# Tuning a nanobody against acetone carboxylase

The target, acetone carboxylase (possibly one domain of it): MNFPGLSDTSSPSPSTPQCSAKGCRADAVWVLAWNNPKVHTPERRKTWLACEEHREHLSKFLGMRGFLKDVVRLTDWESSAADR

The starting nanobody, numbered sequentially: QVQLQESGGGLVQAGGSLRLSCAASGRIGDDDIMGWFRQAPGKEREFVAAIDWSDGYTNYADSVKGRFTISRDNAKNTVYLQMNSLKPEDTAVYYCAALLMDPGSLGPDYWGQGTQVTVSS

This is the structural model for those sequences.
């Protein structure tokens, strides 16, 4: 699967997808992979996208709850998906 | 703010079926998760089933796999639990939950009042 996490299919334009922070319209640079272990299977990965300004805030939210699994650059995430 | 209202509990004989419903008032966001937990007397509350609100991904406790089915109707803000092949060990108070994923707020998860399911042998 090329982009198995959150992929914004409503507008697959050349521009980068947008940050997931509420009200933020900045281009995303980071992928935050997460899982809620109370209700998800261990292999389930959901993704949030973050701009540089919101990376730390969104990562803290997920980390404080024990949900954060990985923080990677969007370009690396897309390259990893393409290698499959 | 979200309020959850369960319905559909009751007394049923072993091998029977029940369908639980949980209507949410208020917004359920795309990354939010709705689910069912249950608590039998003298036991800790345990996970039963959950569904991711936007994409419909589901997960079940091993004890109910193949017998219970969770589903949702996004238009009605409602989640359902179809319980088939009920066993006496399924007797519990069943709670609906909304597990919120809102990073702009520290809002709590929301829980219904619970609905009793009693399975007689």
């Amino acid at each position: 699967m090329n982009f198995p996490g959150l992929s914004d299919t409503s507008s697959p334009s050349p521009s980068t997808p947008q940050c997931s922070a509420k009200g933020c319209r900045a281009d995303a640079v980071w992928v935050l992979a997460w899982n809620n272990p109370k209700v998800h299977t261990p292999e389930r990965r959901k993704t949030w996208l973050a701009c540089e300004e919101h990376r730390e805030h969104l990562s803290k939210f997920l980390g404080m709850r024990g949900f954060l699994k990985d923080v990677v650059r969007l370009t690396d995430w897309e390259s990893s998906a393409a290698d499959r | 703010q979200v309020q959850l209202q369960e319905s559909g509990g009751g007394l049923v004989q072993a091998g029977g079926s029940l369908r639980l419903s949980c209507a949410a008032s208020g917004r359920i966001g795309d990354d939010d998760i709705m689910g069912w937990f249950r608590q039998a007397p003298g036991k800790e509350r345990e996970f039963v089933a959950a569904i991711d609100w936007s994409d419909g991904y589901t997960n079940y406790a091993d004890s109910v796999k193949g017998r219970f089915t969770i589903s949702r109707d996004n238009a009605k803000n409602t989640v359902y639990l179809q319980m088939n092949s009920l066993k006496p060990e399924d007797t519990a108070v069943y709670y609906c939950a909304a597990l919120l994923m809102d990073p702009g707020s520290l809002g709590p998860d929301y829980w219904g009042q619970g609905t009793q399911v009693t399975v007689s042998s």

All structures and binding effects here are computed predictions, not laboratory measurements.

## Candidate 1

Does changing D to F at position 52, M to L at 101 and P to S at 103 weaken or strengthen the nanobody's grip?

It weakens the predicted grip greatly. In the starting design, our incumbent, D52 in CDR2 hydrogen-bonds to target H40 and forms salt bridges with R44 and K46. In CDR3, M101 and P103 lie against a hydrophobic patch including target W48 and F61. The candidate cannot be placed reliably, and no one change can be blamed.

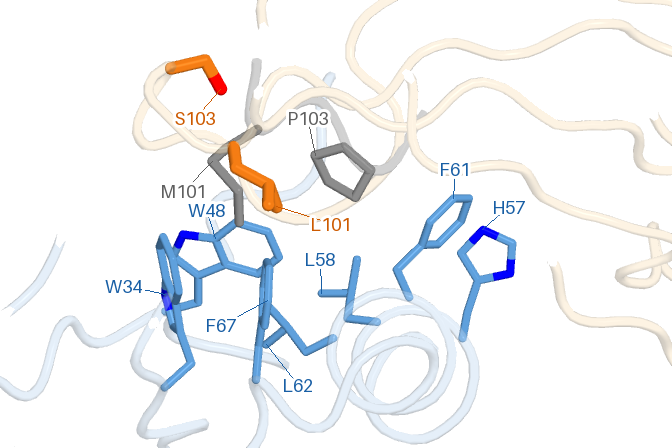
Positions 101 (M to L) and 103 (P to S) with target W34, W48 and F61; old side chains are gray, new ones orange and target residues blue. Dashes in these pictures mark polar contacts in a single prediction; the text follows the consensus of the predictions, so the two can differ.

## Candidate 2

Should D to N at position 52 be avoided?

Yes, predicted binding drops, and the binding position becomes uncertain. Asparagine keeps aspartate's size but lacks its charge, suggesting that the attraction to target R44 and K46 matters.

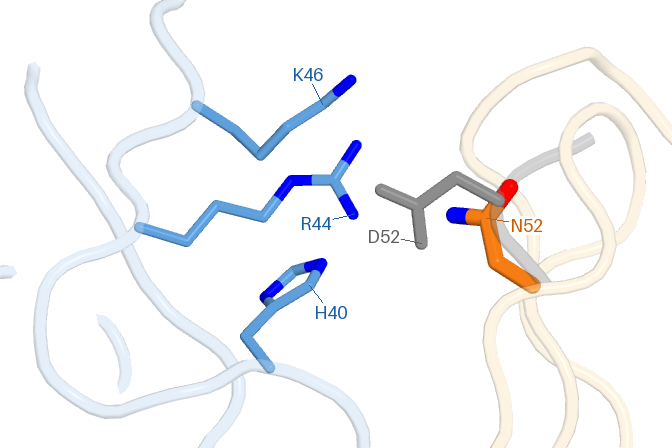
D to N at 52, with target H40, R44 and K46.

## Candidate 3

True or false: S to T at position 54, M to L at 101 and L to V at 106 together strengthen binding.

False; modelled binding gets weaker. In the incumbent, S54 has no consistent contact and L106 only grazes target R65, whereas M101 nestles against W34, W48, F61 and F67. That makes branched leucine at 101 a suspect, but it is not tested alone, and no dependable structure emerges.

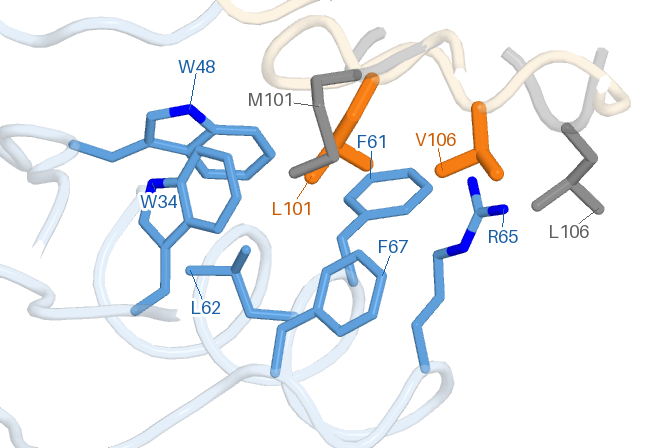
M to L at 101 and L to V at 106, with target W34, W48, F61 and R65.

## Candidate 4

With D to N at position 55, M to I at 101 and P to I at 103, does the binder become less sticky?

Yes, far less sticky in the prediction. The changes remove the charge that pairs CDR2's D55 with target R44 and reshape the CDR3 residues covering W48 and F61. The new arrangement is uncertain, and their effects cannot be separated.

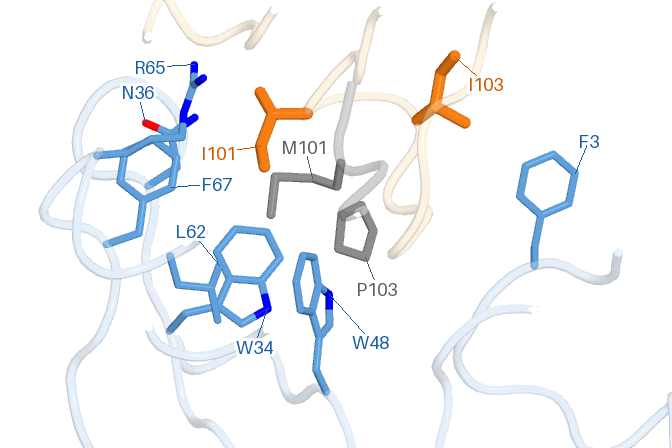
M to I at 101 and P to I at 103, with target W34, W48 and F67.

## Candidate 5

Is the binder worse than the incumbent after P to N at position 103?

Yes, it is predicted to bind worse, with no trustworthy placement. P103 rests on target W48, L58 and F61, and its backbone hydrogen-bonds to H57. Polar, flexible asparagine probably suits that surface poorly and may loosen the loop.

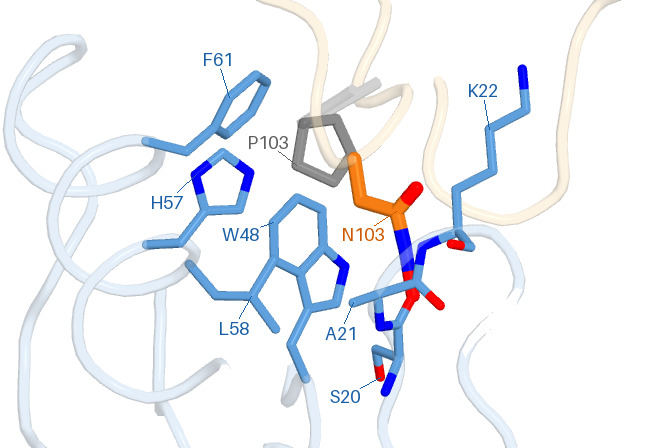
P to N at 103, with target W48, H57, L58 and F61.

## Candidate 6

Does G to A at position 107 loosen or tighten the grip?

It tightens the predicted grip, making this the incumbent. Neither residue contacts the target consistently here. Neighboring P108 now leans on target R65, while P103 loses its contacts with H57 and L58. Alanine restricts the backbone more than glycine does, so it may help by settling CDR3.

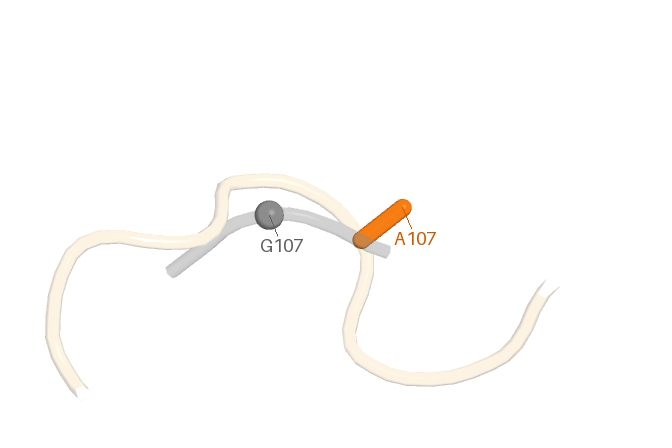
G to A at 107, with no target residue near enough to draw.

## Candidate 7

Should L to Y at position 106 be avoided?

In this design, yes: computed binding drops. L106 has no lasting contact, and tyrosine merely brushes target F61. Meanwhile, packing is lost between D52 and target H40, P103 and F61, and P108 and R65. The ring may disturb this particular loop arrangement.

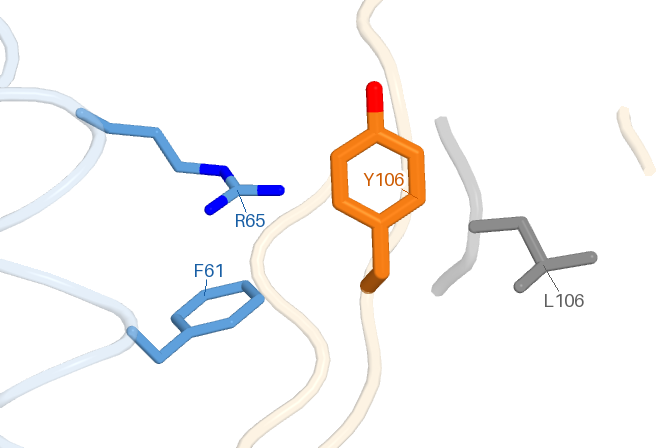
L to Y at 106, with target F61 and R65 and the old binder overlaid on the new pose.

## Candidate 8

True or false: L to F at position 99 strengthens binding.

False; predicted binding is essentially unchanged, so the incumbent stays. Either hydrophobic side chain at this CDR3 position sits against target V39. In CDR1, I33 trades contact with target N36 for H40, apparently an even exchange.

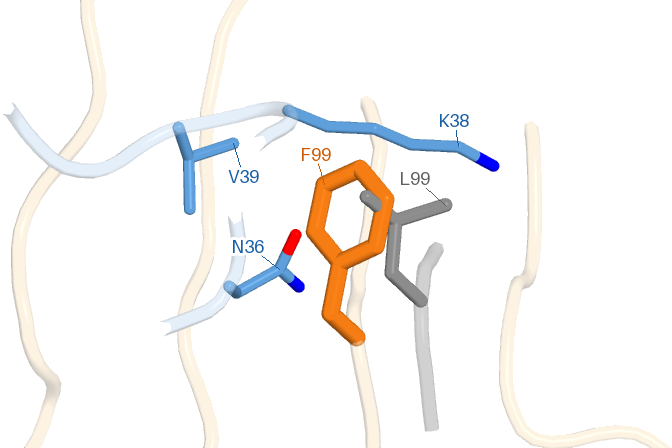
L to F at 99, with target N36, K38 and V39.

## Candidate 9

With I to T at position 33, does the binder become less sticky?

No, it is predicted to be stickier and becomes the incumbent. The smaller, more polar threonine keeps isoleucine's contact with target V39 but not N36, and D52 loses its salt bridge to K46. These contacts do not explain the gain.

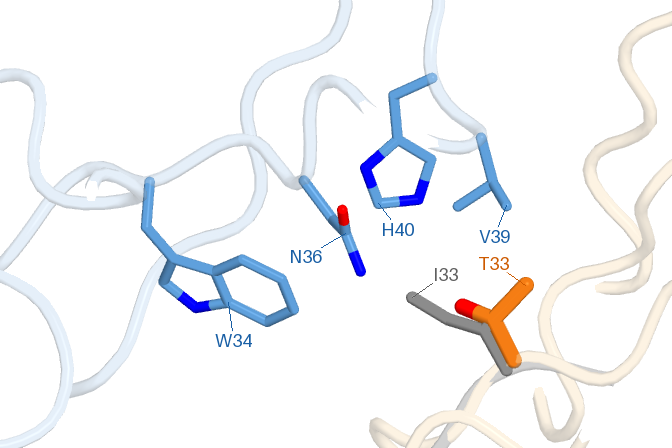
I to T at 33, with target N36, V39 and H40.

## Candidate 10

Is the binder worse after D to Y at position 52, Y to L at 57 and D to G at 109?

Yes, modelled binding is far worse, and the nanobody shifts. Y52 still hydrogen-bonds to target H40 but cannot replace the salt bridge to R44. L57 loses tyrosine's hydrogen bonds to T41 and its snug fit against H40 and R44. G109, in CDR3, gives up a salt bridge to K38. Despite new contacts with N36 and K38 elsewhere, these combined losses probably explain the decline.

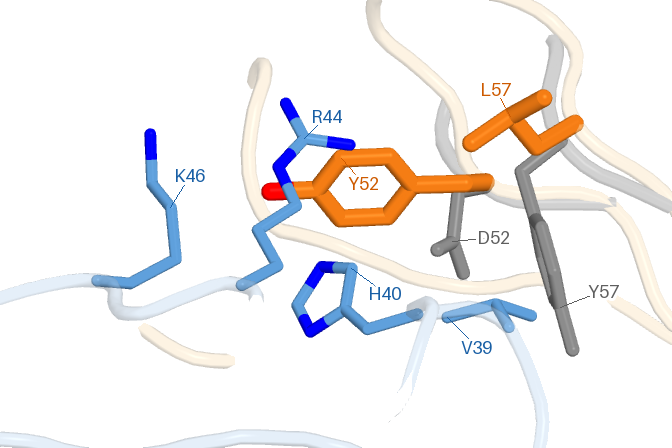
D to Y at 52 and Y to L at 57, with target V39, H40 and R44 and the old binder overlaid on the new pose.

## Candidate 11

Does L to F at position 99 weaken or strengthen the present incumbent's grip?

It strengthens the predicted grip and is kept. The larger ring retains target V39 and also reaches K38, while the backbone of binder L100 gains a hydrogen bond to R65. The same change was neutral before T33 arrived, so the smaller threonine may let it fit better.

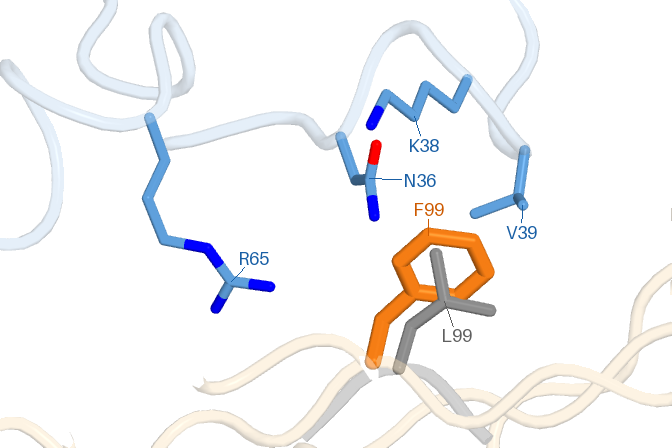
L to F at 99, with target K38, V39 and R65.

## Candidate 12

Should L to Y at position 106 be avoided with T33 and F99 in place?

Not necessarily; it is now computed to be neutral, and the incumbent stands. Neither side chain engages the target consistently, so tyrosine's earlier cost seems to depend on its surroundings.

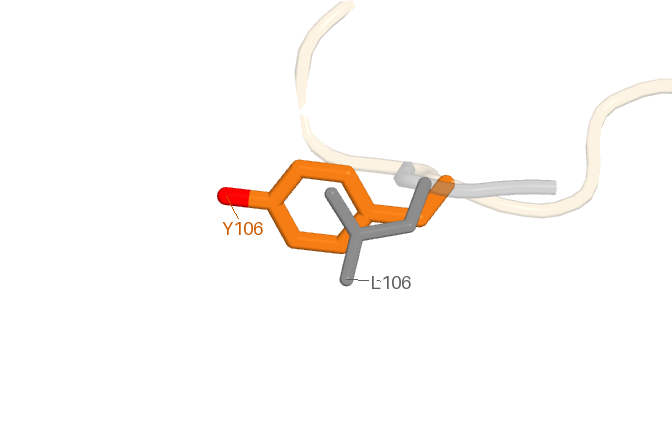
L to Y at 106, with no target residue close enough to show.

## Candidate 13

True or false: S to T at position 105 strengthens binding.

False; predicted binding is about the same, and serine stays. Both side chains only skim target F61 from CDR3, so the extra methyl group apparently adds little.

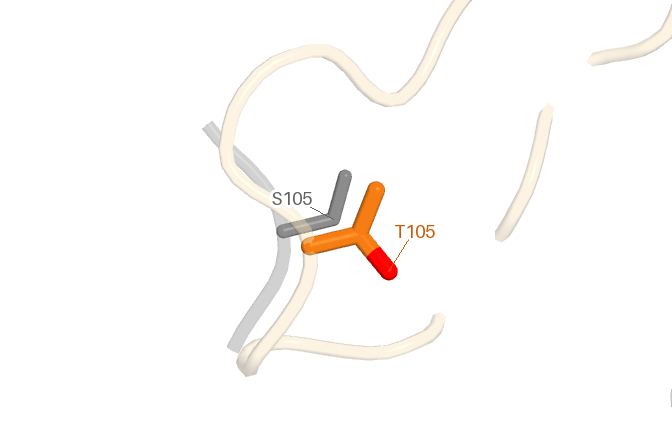
S to T at 105, with no target residue within drawing range.

## Candidate 14

With D to S at position 52, does the binder become less sticky?

Yes, much less sticky in the model. Short, uncharged serine hardly reaches target H40 and R44, forfeiting the hydrogen bond and salt bridge. Binder Y57 also loses its hold on H40 and the T41 backbone, and L100 its bond to R65. Aspartate seems to support its neighbors too.

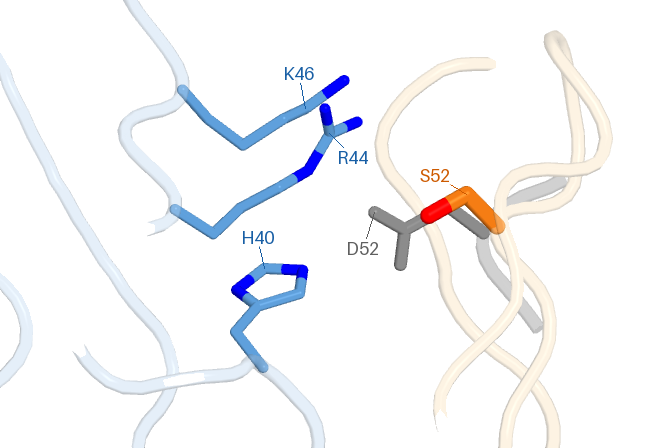
D to S at 52, with target H40, R44 and K46.

## Candidate 15

Is the binder worse than the incumbent after D to L at position 52?

Yes, it is expected to bind far worse, and its placement is unreliable. Leucine offers target H40 no hydrogen bond and R44 no opposite charge. Together with asparagine and serine, it suggests that this site needs the carboxylate.

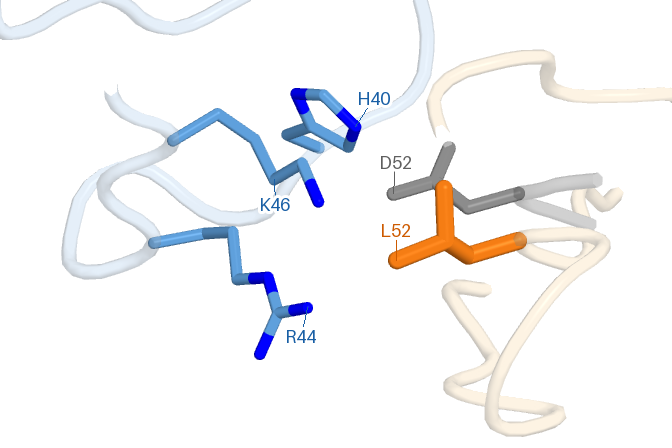
D to L at 52, with target H40, R44 and K46.

## Candidate 16

Does changing M to I at position 101, L to Y at 106 and P to S at 108 weaken or strengthen the grip?

It strengthens the predicted grip, and all three are kept. I101 preserves methionine's contacts with target W34, W48, F61 and F67. Y106 just brushes F61, and S108 gives up proline's contact with R65.

Elsewhere, D52 regains its salt bridge to target K46, D31 swaps its own for a backbone hydrogen bond, and P103 reaches S20. F99 loses K38, and L100 loses R65. The interface may simply fit better overall, and no single change can take the credit.

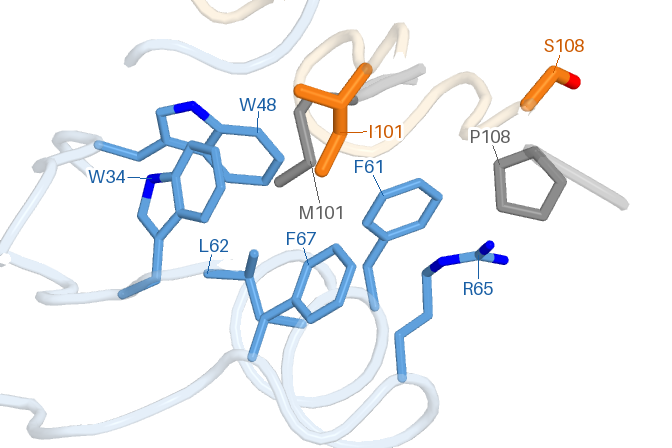
M to I at 101 and P to S at 108, with target W34, W48, F61 and R65.

## The best design and what the target wants

Candidate 16 is the best design, with a confidently modelled interface and far better predicted binding than the start. It carries T33, F99, I101, Y106, A107 and S108.

Its sequence: QVQLQESGGGLVQAGGSLRLSCAASGRIGDDDTMGWFRQAPGKEREFVAAIDWSDGYTNYADSVKGRFTISRDNAKNTVYLQMNSLKPEDTAVYYCAAFLIDPGSYASDYWGQGTQVTVSS

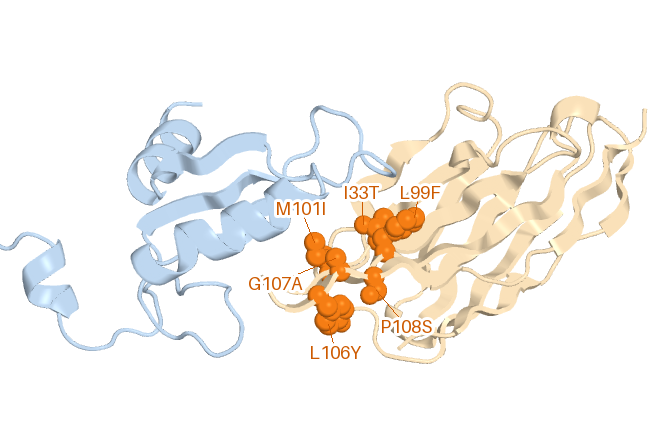
The final complex, with the target pale blue, the binder pale orange and side chains that differ from the start as orange spheres.

The predictions favor acidic residues facing the target's basic ones. The clearest case is binder D52, which meets H40, R44 and K46. D55 pairs with R44, D109 pairs with K38, and Y57 adds a ring against H40 and R44 and hydrogen bonds to T41, though these three were never changed alone.

They also favor largely nonpolar cover for target V39, supplied by binder T33, F37, F47, A50 and F99. The target's aromatic patch of W34, W48, F61 and F67 suits methionine or isoleucine at 101, flanked by P103 and by D31, which hydrogen-bonds to W48. Alanine is preferred to glycine at 107, where it finally rests on target F61 and R65.

The predictions argue against uncharged residues at 52 and against replacing P103, at least with asparagine. Leucine at 101 appears only in losing combinations. Changes at 99 and 106 depend on context, so they are worth retesting as the design evolves.